User: The target is an endonuclease/exonuclease/phosphatase family protein from Actinomycetes, possibly one domain of it: MGFTATATTANSVTTSGGVAQLTYNPGRIAPSNSAWSASRKPLAAEFTFGGEKFFLIANHFVSKGEDYSLHSQYQDPARASETQRTSQAAQVNSFTDSILAAQSTANVIVLGDLNDYQFSTTLSTLEGGVLTDLVDTLPASQQYTYVYDGNSQVLDHTLVSSAITSYDYDIVHINSEFPDQTSDHDPQVVRITP

The starting binder is a nanobody, numbered sequentially along its chain: QVQLVESGGGLVRPGGSLRLSCAASGSISSFYGMGWYRQAPGKQRELVARIKSDGYTNYADSVKGRFTISRDNAKNAVYLQMNSLKPEDTAVYYCNAYIPKVRNGNYWGQGTQVTVSS

Where does it sit?

Model: It lies against the target's helical stretches around N93 to A101 and T121 to T125, and the loop holding G128 and G129. All structures and binding effects here are computer predictions, with no laboratory measurement behind them.

User: Binder Y32, in CDR1, rests on target T125 and G128. K101, in CDR3, packs against and hydrogen-bonds to target T121, while its backbone bonds to S124. Would Y32W with K101Q strengthen the grip?

Model: Yes, predicted binding strengthens, making this the running best. W32 lies on target A90, N93 and T125. Q101 keeps the lysine's contacts and adds target S120, while binder N106 stops packing on G129. The larger ring may cover more helix, and glutamine can hydrogen-bond without a charge, but neither mutation can be credited alone.

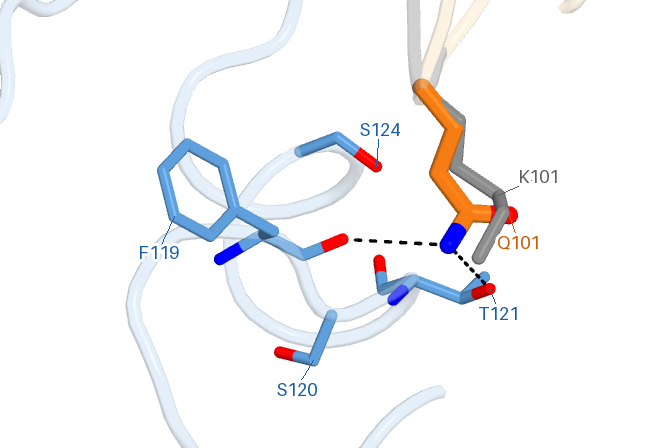
K101Q beside target F119, S120, T121 and S124, with the old side chain gray, the new one orange and target residues blue. Only one of the repeated predictions is pictured each time, with dashes for its possible hydrogen bonds; a bond that most other predictions lack is treated as absent in the text.

User: In CDR2, K52 forms a salt bridge with target D97 and hydrogen bonds with N93 and S94, while Y56 leans on S94. How does the K52S, Y56S mutant compare with the running best?

Model: Its predicted affinity falls far short, and no reliable bound structure emerges. Serines probably cannot replace the lysine's charge and reach or the tyrosine's surface, though their shares of the loss are unknown.

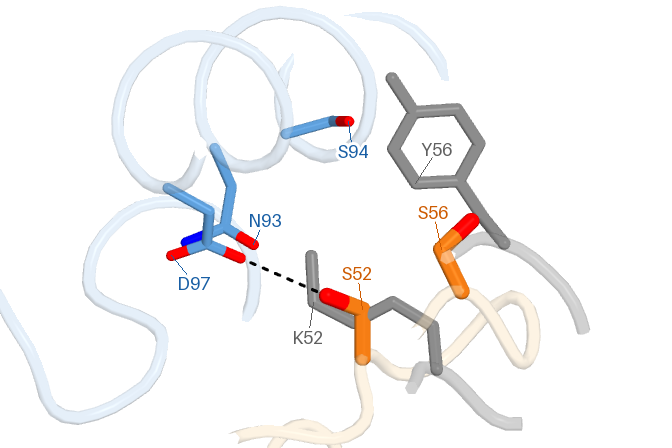
K52S and Y56S with target N93, S94 and D97.

User: W32 covers target A90, N93 and T125. Characterise the effect of W32Q.

Model: Strongly unfavourable: modelled binding suffers, and the binder's placement becomes uncertain. Both tyrosine and tryptophan pack here, which suggests this patch needs a broad ring that a flexible amide cannot imitate.

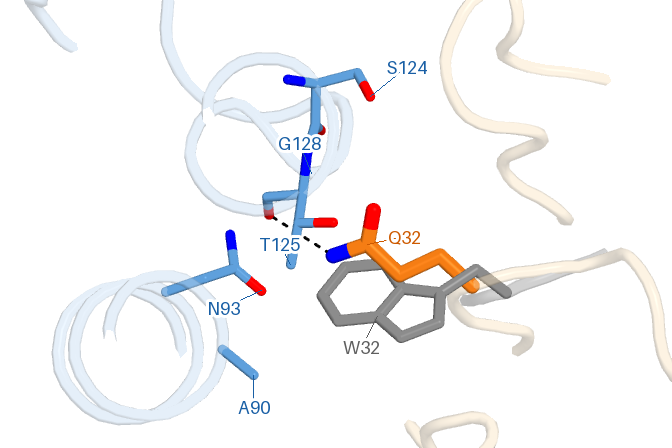
W32Q with target A90, N93, S124, T125 and G128.

User: R50, in CDR2, forms a salt bridge with target D97 and a hydrogen bond to the G128 backbone. Does R50G leave binding better or worse?

Model: Much worse in the prediction, with no dependable docking position. Arginine likely ties the target's helix and loop to the binder at once, and glycine has no side chain to reach either.

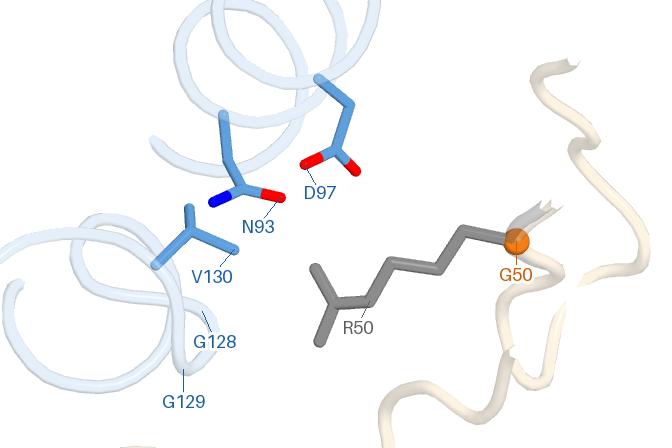
R50G, laid onto the earlier design's pose, with target N93, D97, G128, G129 and V130.

User: Q101 packs on target S120 and T121, hydrogen-bonds to T121, and bonds through its backbone to S124. What happens to affinity with Q101S?

Model: Predicted affinity falls. The serine only grazes target S124. Binder P100 gains a backbone hydrogen bond to S124 and N106 packs on G129 again, evidently without compensating. Serine seems too short to reach T121 as lysine and glutamine do.

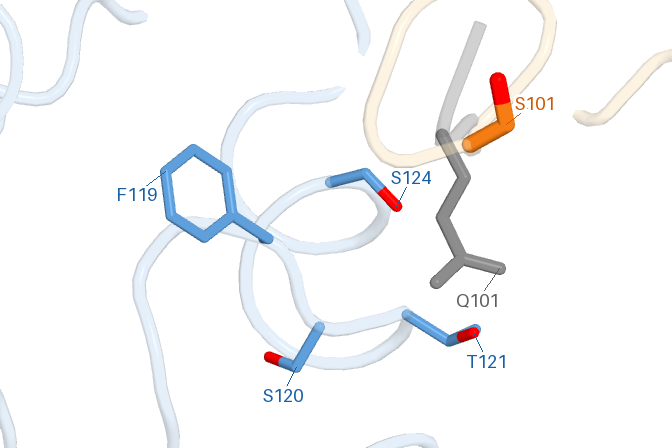
Q101S with target F119, S120, T121 and S124.

User: In CDR3, Y98 hydrogen-bonds to the target's S124 backbone and packs on S124, G128 and G129. P100 also rests on S124. Would Y98E with P100Y count as affinity-maturing?

Model: No, computed affinity erodes sharply, and the complex has no trustworthy arrangement. Glutamate may be a poor partner for backbone carbonyls, and replacing proline may loosen the loop, but this pair cannot separate those effects.

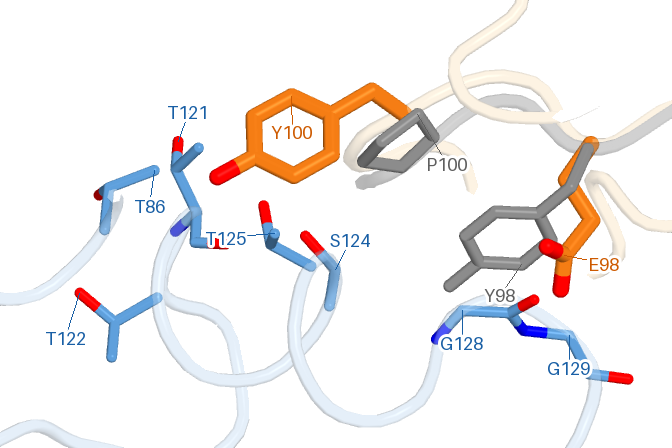
Y98E and P100Y, laid onto the earlier design's pose, with target T86, T121, T122, S124, T125, G128 and G129.

User: R50 links target D97 and G128, and Q101 contacts S120, T121 and S124. Would R50G with Q101M tighten the grip?

Model: No, the predicted grip is far weaker, with no well-defined bound position. R50G alone already does that, so we learn little about methionine beyond its failure to rescue the mutant.

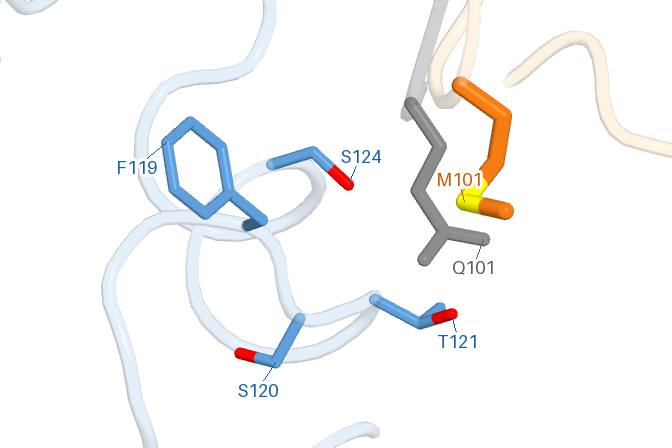
Q101M, laid onto the earlier design's pose, with target F119, S120, T121 and S124.

User: Y98 lies across target S124, G128 and G129. How does Y98S alone compare with the running best?

Model: It falls well below it in modelled affinity, and where it sits is unclear. Glycines leave the target's backbone exposed, a surface that plausibly suits a flat ring. Serine keeps a hydroxyl but has neither the ring nor the length to place that hydroxyl at S124.

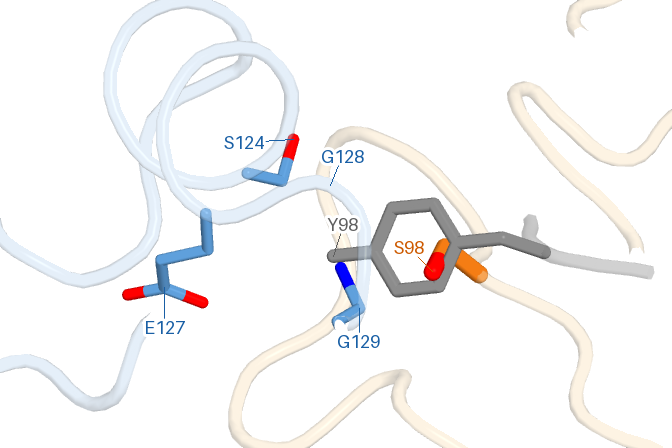
Y98S with target S124, E127, G128 and G129.

User: P100 sits against target S124. Characterise the effect of P100S.

Model: Unfavourable: predicted binding suffers, and the docking is uncertain. Proline restricts the backbone, so besides packing it may hold its neighbours Y98 and Q101 in position.

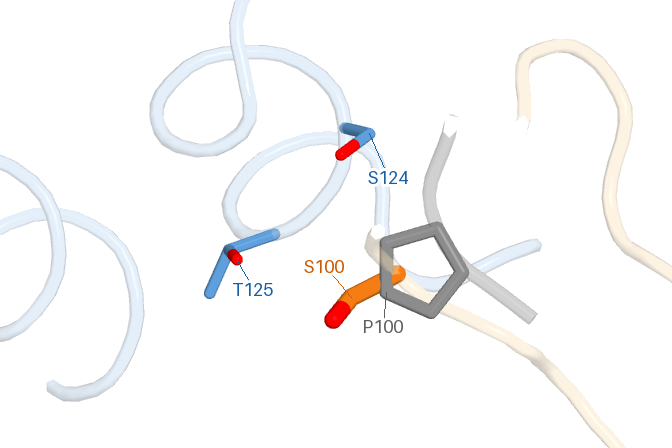
P100S with target S124 and T125.

User: N106, in CDR3, hydrogen-bonds to the backbone of target G129, which Y98 covers along with S124 and G128. Is Y98S with N106S better or worse than the running best?

Model: Far worse, as computed, with no convincing complex. Losing the tyrosine is enough to explain that, so the effect of N106S stays unresolved.

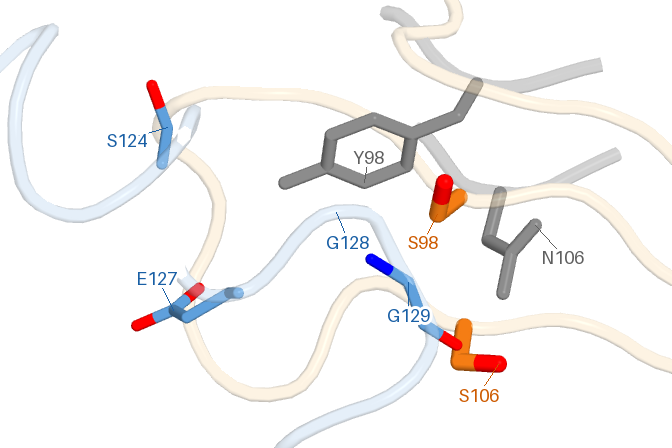
Y98S and N106S with target S124, E127, G128 and G129.

User: What happens to affinity when N106, with its bond to the target's G129 backbone, is changed alone by N106Q?

Model: Predicted affinity drops steeply, and the binder has no settled position. Glutamine offers the same amide one carbon farther out, so the bond may depend on exact reach, or asparagine may help shape CDR3. The contacts alone do not explain so large a loss.

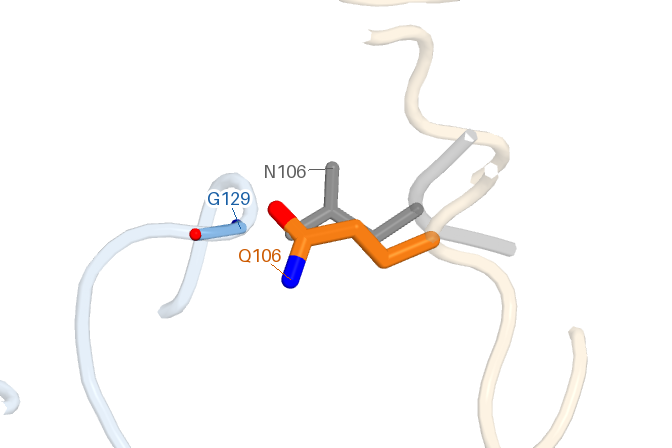
N106Q with target G129.

User: Back at P100, which rests on target S124, would P100G mature affinity?

Model: No, modelled affinity erodes badly, and no reliable placement is found. Glycine removes the packing surface and frees the backbone even more than serine, whose loss is smaller. Both fit the idea that this loop benefits from stiffness.

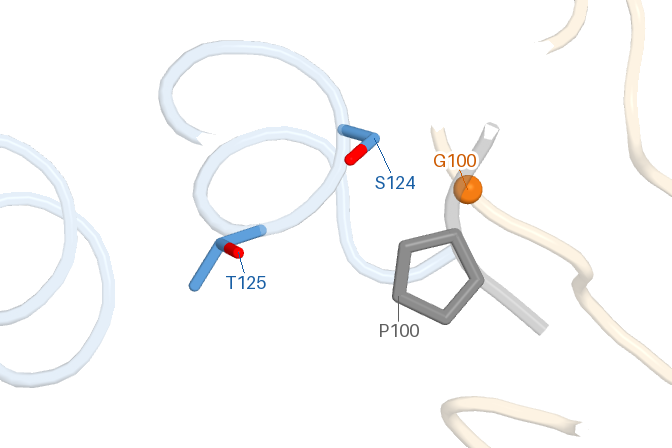
P100G with target S124 and T125.

User: In the running best, CDR2's N58 packs on target D97 and hydrogen-bonds to S98 and the S94 backbone. Would N58V strengthen the grip?

Model: Yes, predicted binding strengthens greatly, and this becomes the running best. V58 packs on target D97 and A101, and binder framework residue L47 gains a backbone hydrogen bond to target S104. The asparagine's bonds may barely repay the cost of shedding water, whereas valine fits the helix without that cost and suits a β-strand.

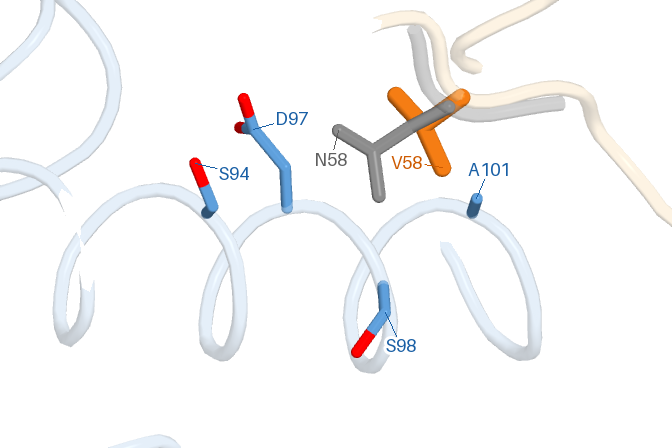
N58V with target S94, D97, S98 and A101.

User: R50 still pairs with target D97 and bonds to the G128 backbone. How does R50D compare with the new running best?

Model: It trails far behind in predicted affinity, without a credible bound structure. Aspartate would bring negative charge near target D97. Since glycine also fares badly, losing arginine's charge and reach may be enough, even without repulsion.

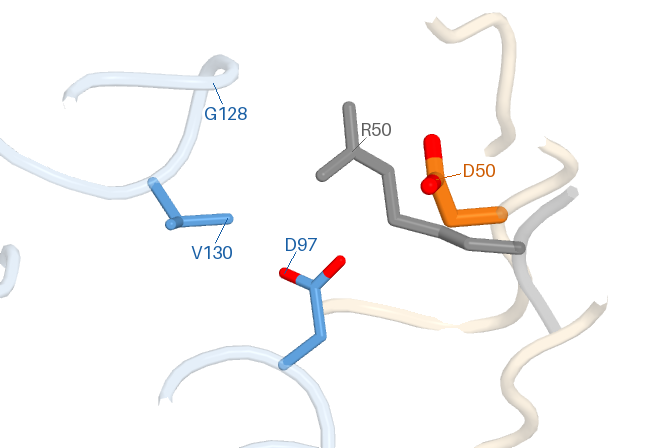
R50D with target D97, G128 and V130.

User: Y56 leans on target S94. Characterise the effect of Y56W.

Model: Favourable: computed binding improves, and the mutation is kept. W56 packs on target D97 as well as S94, although binder L47 loses its bond to S104. The wider ring probably covers more of the helix.

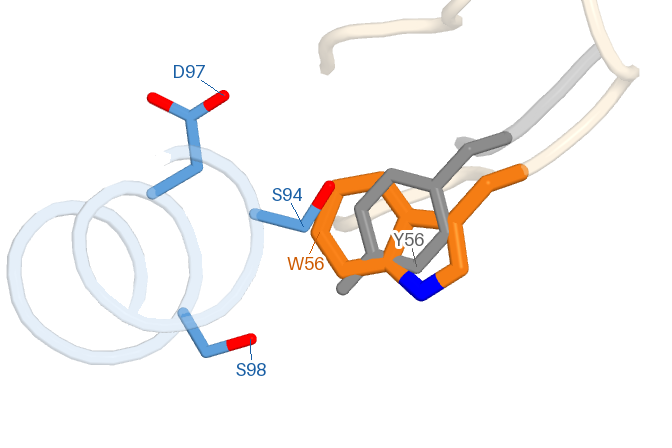
Y56W with target S94, D97 and S98.

User: Which design is best overall?

Model: The one carrying Y32W, Y56W, N58V and K101Q. It is predicted to bind far better than the start, with a confidently modelled interface: QVQLVESGGGLVRPGGSLRLSCAASGSISSFWGMGWYRQAPGKQRELVARIKSDGWTVYADSVKGRFTISRDNAKNAVYLQMNSLKPEDTAVYYCNAYIPQVRNGNYWGQGTQVTVSS

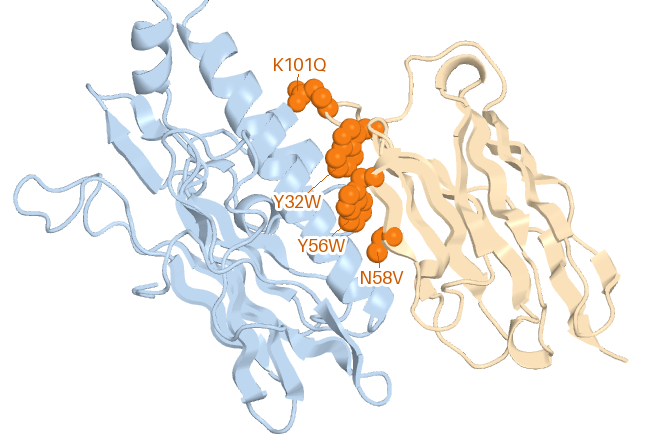
The whole final complex, with the target pale blue, the binder pale orange and side chains that differ from the start as orange spheres.

User: What does this target want from a binder?

Model: The predictions favour long, positively charged side chains aimed at target D97: binder R50, and probably K52, which is only changed alongside Y56. Around that helix they favour nonpolar packing, with tryptophan at binder positions 32 and 56 and a compact valine at 58.

Along the target's S120 to G129 stretch, they favour an aromatic ring with a hydroxyl at binder position 98, a rigid proline at 100, a polar side chain long enough to reach T121 at 101, and asparagine at 106 for the G129 backbone.

They argue against removing or reversing the charge at binder position 50, replacing the rings at 32 or 98 with smaller polar groups, loosening 100, shortening 101 to serine, or lengthening 106 to glutamine.